# Mutations in a minibinder designed against an archaeal M67 family peptidase

The starting design was a 92-residue minibinder directed at an M67 family peptidase from Archaea. All structures and outcomes were computed, not measured in an assay.

Target sequence: MRVSGKLVKKMVEHAREKAEEEEVCGIILGKNNRALMVMRATNTSENPEYIYSMSARDIIRASDTAEELGYEVIGFYHSHPCGSPVPSGIDVARATWDGAYYIILNLKGNIKAWRWQENKKRFSEEKLIIE

Starting design: MKARVKFYIEDGERKVRFYASNQEKAEKVVLALMDLNYQLKEEGLIPIANIRIRRNGDSLRIVAIFFEPLSDIREMLFDHLRKQKLEFEVEN

Predicted starting complex, target first:
């Protein structure tokens, strides 16, 4: 997955606004394996310190924006404020989008990309190219 | 106007299509699908393969693609749609 340093900075800034209190989440728009835009989403989870839940409104808004710009929804990001950028058991349970990119980051700026493999029911680490 | 729900097979893929006449109804469909997907994983079933959303005028067309047989997910889907307080009808 290819992502600009500017987009990485936007995701890190989003995570840092909530600090250790909440996981943040957002939607990645782009083409193929290249991220071109990120859109913040509201974490609607009742337990936001440990899990994220994305609102349907934000998903629909991102789909509209992608259509307007000629992009696709290619993935999602979320933060692990006090953890590593590795999928949790809850992340595995909530993954829905076969072949989508998942970016996980922490407050220190550690960031990794993953792809959900539905046939194997697991995340596989994807090479993240910051450009 | 009630949301319309169609179960069908296209190009070997198991699909459920929703027509929602406005954004509020579309949001309820998306929430129901997210909850359904969580239930599938909790029960050890294969989760939803993909969800595609396209705007068509004032309405939204939502298509969910399943690995599980549609007969196995039908009643679970209806339960989640009802939980969202969405009125719907199944079309041929």
């Amino acid at each position: 997955m290819r992502v600009s340093g500017k987009l990485v900075k936007k995701m890190v800034e989003h995570a840092r606004e909530k600090a250790e209190e909440e996981e943040v989440c957002g939607i990645i728009l782009g083409k193929n394996n290249r991220a071109l835009m990120v859109m913040r989403a509201t974490n609607t989870s009742e337990n936001p310190e440990y899990i994220y839940s994305m609102s349907a409104r934000d998903i629909i808004r991102a789909s509209d924006t992608a259509e307007e710009l000629g992009y696709e929804v290619i993935g999602f990001y979320h933060s692990h404020p006090c953890g590593s950028p590795v999928p949790s058991g809850i992340d595995v349970a909530r993954a829905t989008w076969d072949g989508a990119y998942y970016i996980i980051l922490n407050l220190k700026g550690n960031i990794k990309a993953w792809r959900w493999q539905e046939n194997k029911k697991r995340f596989s680490e994807e090479k993240l190219i910051i450009e | 106007m009630k949301a319309r729900v169609k179960f069908y097979i296209e190009d070997g893929e198991r699909k459920v299509r929703f027509y929602a006449s406005n954004q509020e109804k579309a949001e309820k469909v998306v929430l129901a699908l997210m909850d359904l997907n969580y239930q599938l994983k909790e029960e050890g079933l294969i989760p939803i393969a993909n969800i595609r959303i396209r705007r068509n005028g004032d309405s939204l067309r939502i298509v969910a693609i399943f690995f599980e047989p549609l007969s196995d997910i039908r009643e679970m889907l209806f339960d989640h749609l009802r939980k969202q307080k969405l009125e719907f009808e199944v079309e041929n």

The binder's first helix lay across target A56, R57, I59 and I60 and reached target residues 92–96. Its third strand ran past target S63, D64 and W97, and its loops met target E118. All mutations were in the binder. Each mutant was compared with the parent sequence, the best design up to that point, and mutations were carried forward only where stated.

## Y19L

Y19, in the second strand, had no consistent contact with the target. Y19L rendered the binder neither more nor less potent in predicted binding. Leucine also stayed clear of the target, which probably explained the indifference.

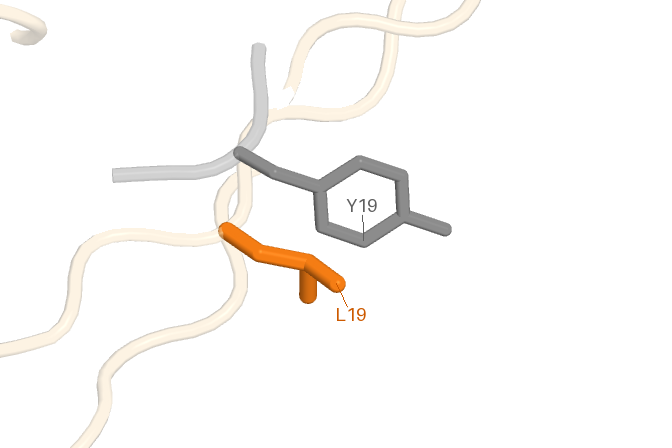
Y19L, with no target residue near enough to draw; close-ups show old side chains in gray, new ones in orange and target residues in blue. The close-ups each come from a single predicted structure, whose polar contacts are dashed; the text counts only contacts that most of the models share.

## E27T

E27, in the first helix, packed against target A56 and R57 and formed a salt bridge with R57. Predicted affinity after E27T was greatly reduced. The mutant could not be placed reliably on the target. Threonine is short, neutral and less suited to helices, and the loss of the charge pair was a likely cause.

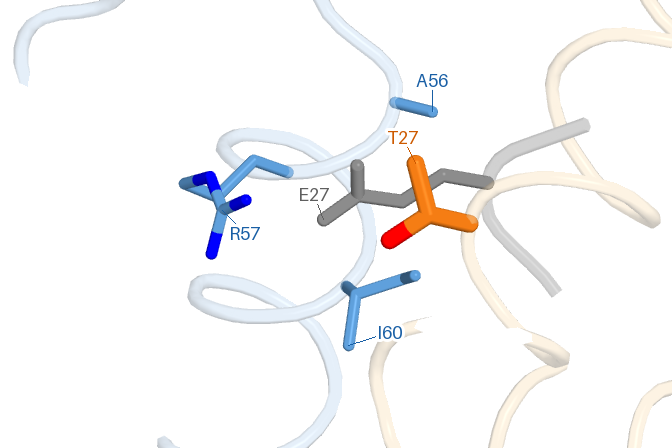
E27T with target A56, R57 and I60.

## L60Q/F67S

Binder L60, in the fourth strand, grazed target I60, while the loop residue F67 rested against target E118. With L60Q/F67S in place, modelled binding was weaker than for the parent sequence. No dependable binding arrangement emerged. Both mutations replaced hydrophobic side chains with polar ones, and either could have been responsible.

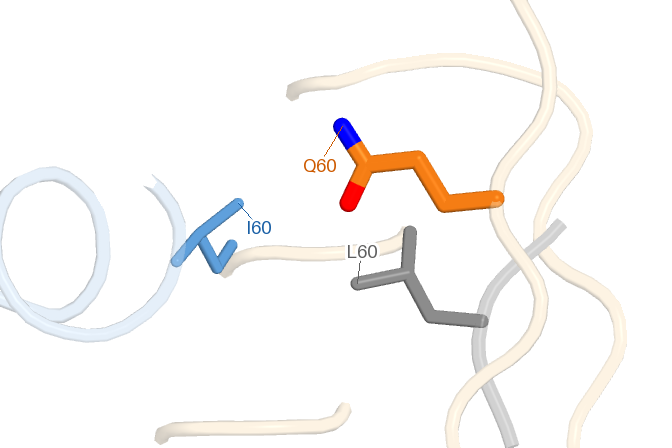
L60Q with target I60.

## E27H/N50D

E27 paired with target R57, and N50, in the third strand, brushed target W97. E27H/N50D rendered the binder far less potent in the prediction. Its position on the target became uncertain. Histidine cannot supply the negative charge that R57 presumably favored, although N50D may have contributed.

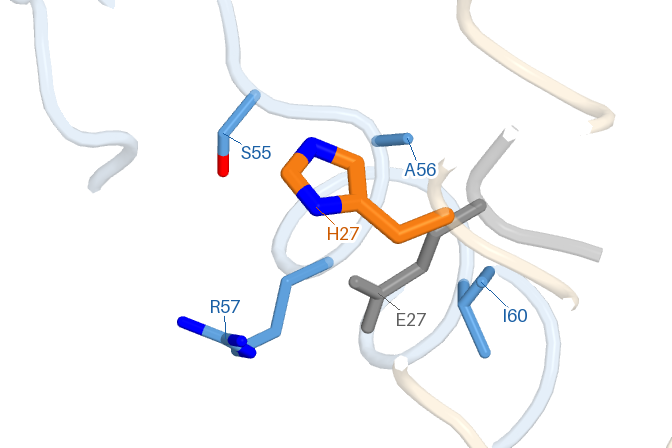
E27H with target S55, A56, R57 and I60.

## L60Q

This mutant changed only L60, with its marginal contact to target I60. Computed affinity after L60Q was sharply reduced, and no convincing complex formed. So slight a contact did not explain the loss; leucine may instead have supported the binder's own fold. L60Q was thus harmful without F67S, and the double mutant's milder decline remained unexplained.

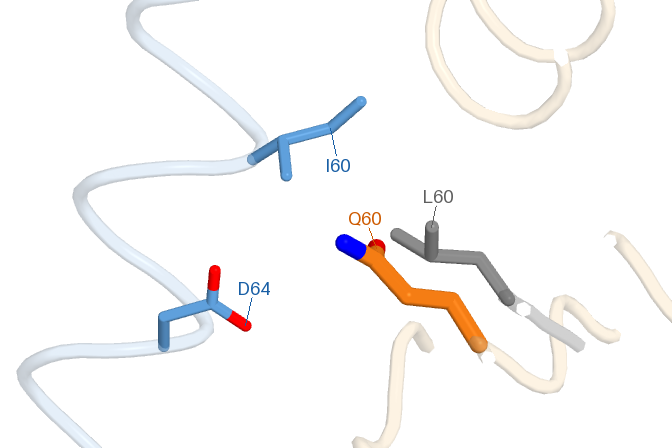
L60Q with target I60 and D64.

## Q23F

Q23, early in the first helix, lightly touched target I60. With Q23F in place, predicted binding was weaker than for the parent sequence. The model settled on no clear placement. A bulky aromatic ring may have fitted poorly at this edge of the interface.

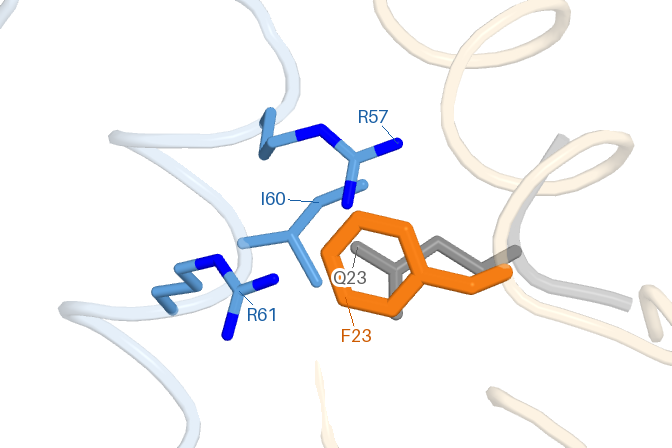
Q23F with target R57, I60 and R61.

## I53V/R54K

In the third strand, I53 packed against target S63 and hydrogen-bonded to it through the backbone, while R54 grazed target E67. I53V/R54K left the binder's predicted potency about the same. V53 kept both S63 interactions, and K54 still skimmed E67. V53 and E27 gained packing against target I60, whereas binder I51 lost target W97. These conservative mutations apparently preserved the strand's essential chemistry.

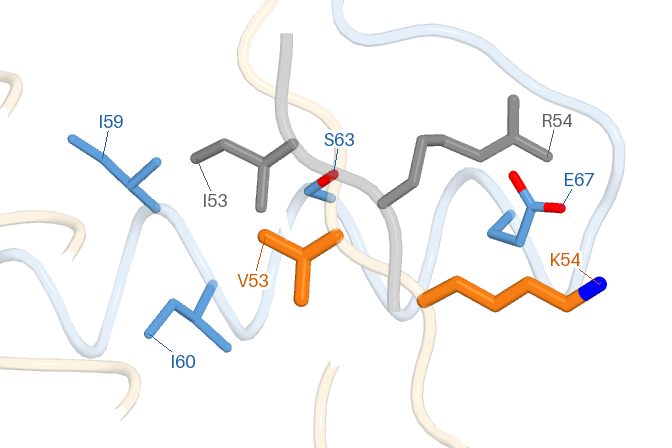
I53V/R54K with target I59, I60, S63 and E67.

## E27K/R55K

E27 and the third-strand residue R55 formed salt bridges with target R57 and D64, respectively. Expected affinity after E27K/R55K was much lower, and the complex was poorly defined. K27 would have faced a like charge in R57, a plausible cause, but the effect of R55K was not separated from it.

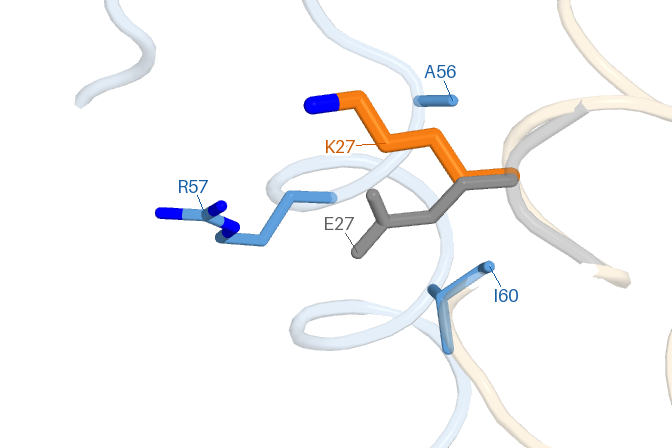
E27K laid onto the earlier design's pose, with target A56, R57 and I60.

## A49L

A49, in the third strand, made only glancing contact with target T96, W97 and D98. With A49L in place, predicted binding was stronger than for the parent sequence, and the mutation was carried forward. L49 had no persistent target contact, so direct interactions did not explain the gain. Leucine may have steadied the binder internally.

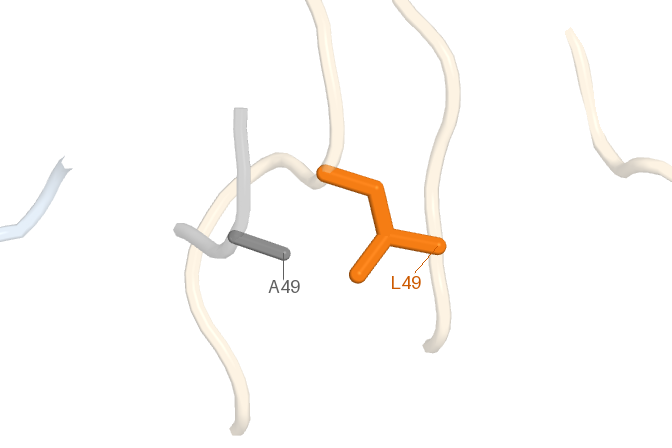
A49L, with no target residue near enough to draw.

## E27I/K41L

E27 paired with target R57. K41, farther along the same helix, hydrogen-bonded to the backbone of target V92 and A95 and packed against A93 and T96. E27I/K41L rendered the binder much less potent in the model, with no trustworthy placement. Neither hydrocarbon side chain could make the original polar bonds, which probably removed two anchors at once.

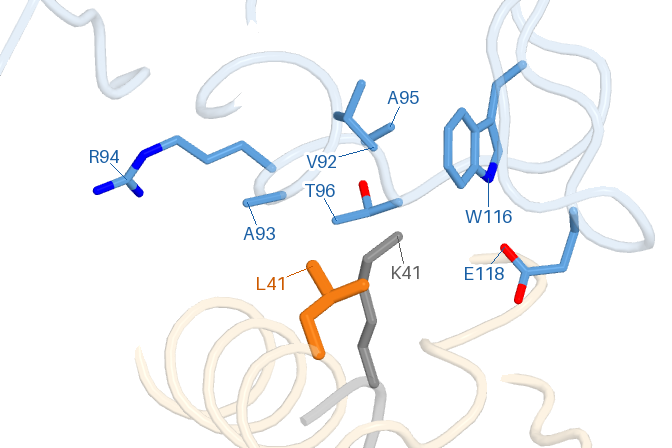
K41L with target V92, A93, R94, A95, T96, W116 and E118.

## E27D/R55N

E27 and R55 held their salt bridges to target R57 and D64, with R55 also packing against D64. Predicted affinity after E27D/R55N was greatly reduced, and the binder's orientation was unresolved. Aspartate kept the charge but may have been too short, while asparagine gave up both charge and reach. Either change could have accounted for the loss.

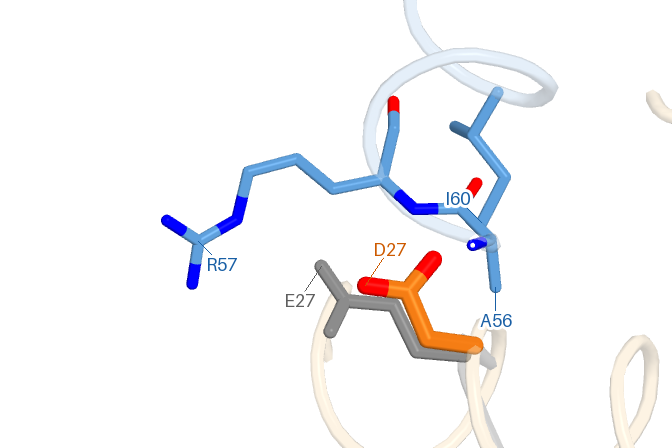
E27D laid onto the earlier design's pose, with target A56, R57 and I60.

## A26L

A26, in the first helix, lay just within reach of target I60. With A26L in place, computed binding was far weaker than for the parent sequence. L26 did pack against I60, so added hydrophobic contact was no guarantee of improvement. The larger side chain may have crowded the helix's seat on the target.

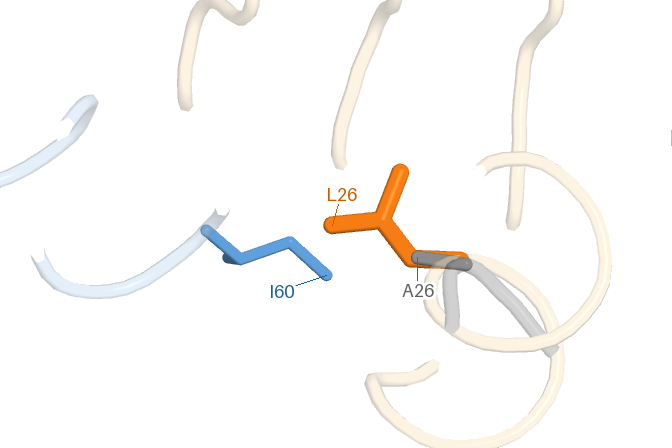
A26L with target I60.

## K41A

K41 donated hydrogen bonds to the backbone of target V92 and A95 and lay against A93 and T96. K41A rendered the binder less potent in predicted binding. Alanine retained only the A93 contact. Binder N37 lost its hydrogen bond to target T96, and L49 replaced P47 against target E118. Lysine's long, amine-tipped chain probably held this end of the helix in register.

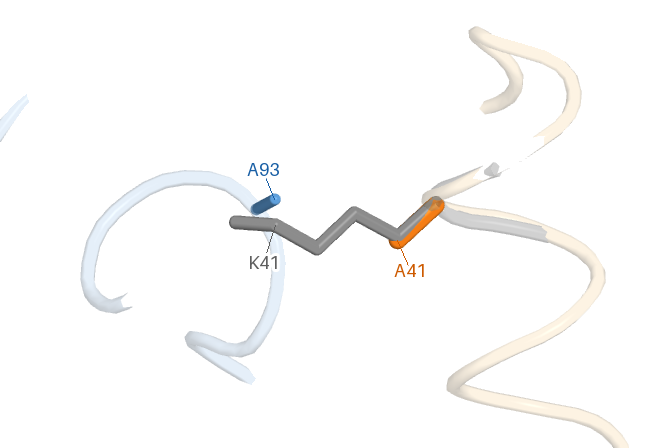
K41A with target A93, the old binder laid onto the new pose.

## Y38Q

Y38, in the first helix, packed against target R94. Modelled affinity after Y38Q was improved, and this mutant became the parent sequence. Q38 kept the packing and added a hydrogen bond to the R94 backbone. Its flexible amide apparently suited the accessible main chain better than a rigid ring did.

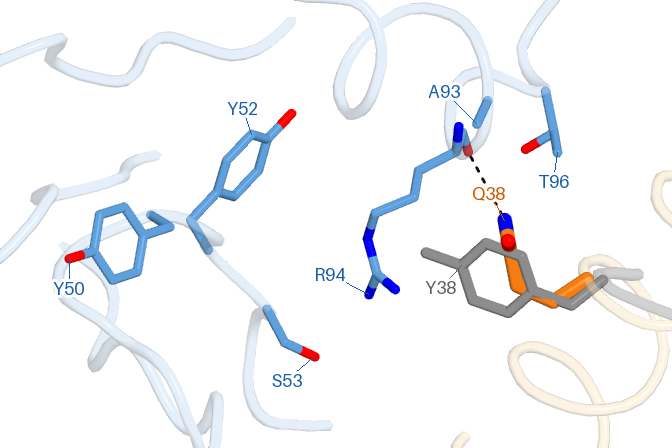
Y38Q with target Y50, Y52, S53, A93, R94 and T96.

## L31Q/I51L

L31, in the first helix, rested on target A56, and I51, in the third strand, on target W97. With L31Q/I51L in place, predicted binding was stronger than for the parent sequence, and both mutations were kept. Q31 only skimmed A56, which gained binder M34 as a partner and lost E27. L51 still packed against W97. A small resettling of the interface may have helped, but neither mutation could be credited alone.

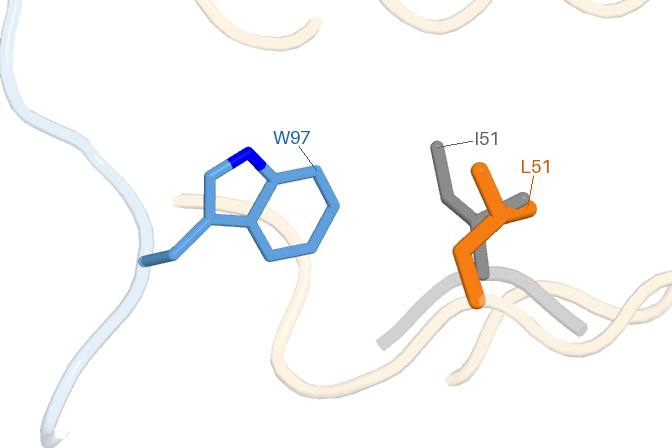
I51L with target W97.

## K41R

K41 hydrogen-bonded to the backbone of target V92 and A95 and packed along residues 93–96. K41R rendered the binder less potent in the prediction. Arginine kept the hydrogen bonds and the T96 contact and reached target W116, but lost packing against residues 93–95 and approached target K121. Poorer fit and repulsion between like charges were the likely costs.

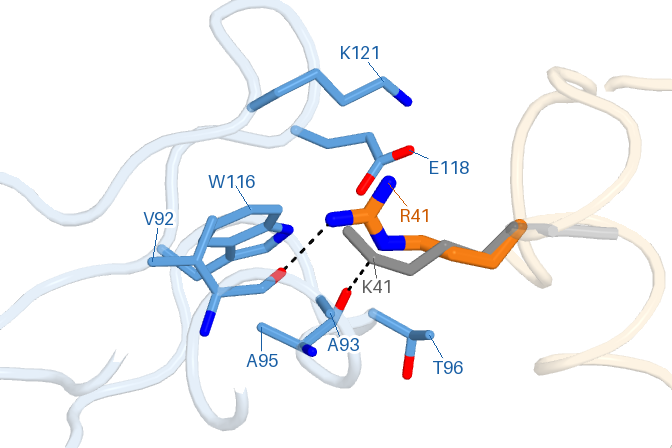
K41R with target V92, A93, A95, T96, W116, E118 and K121.

## The final design

The best design carried L31Q/Y38Q/A49L/I51L. Its predicted binding was far better than that of the starting design, and its interface was modelled with confidence.

Final sequence: MKARVKFYIEDGERKVRFYASNQEKAEKVVQALMDLNQQLKEEGLIPILNLRIRRNGDSLRIVAIFFEPLSDIREMLFDHLRKQKLEFEVEN

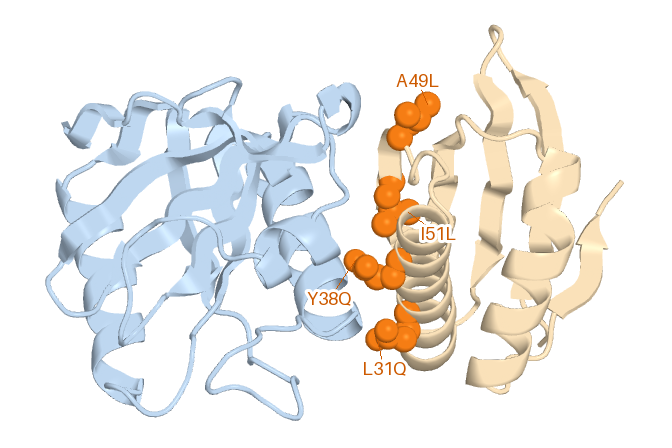
The final complex, with the target in pale blue, the binder in pale orange and side chains that differ from the start as orange spheres.

## What the predictions favored

The predictions favored a hydrophobic center flanked by polar anchors. Binder V30, M34 and I53 covered target A56, I59 and I60, with the I53 backbone bonded to target S63; valine was tolerated there alongside R54K. Binder I48 and L51 supplied aliphatic packing against target W97, and P47 met target T96 and E118.

On one flank, glutamate at binder position 27 paired with target R57, and arginine at 55 with target D64. Every mutant lacking E27 fared far worse, although only E27T was tested alone. On the other flank, lysine at 41 suited the backbone of target V92 and A95 better than alanine or arginine, and N37 hydrogen-bonded to target T96. Glutamine was preferred to tyrosine at 38, though it was not among the final model's main contacts. Leucine was favored at 49, as was the Q31/L51 pair.

The predictions argued against disturbing these anchors, adding bulk at binder positions 23 or 26 beside target I60, replacing binder L60 with glutamine, or bringing positive charge close to target K121.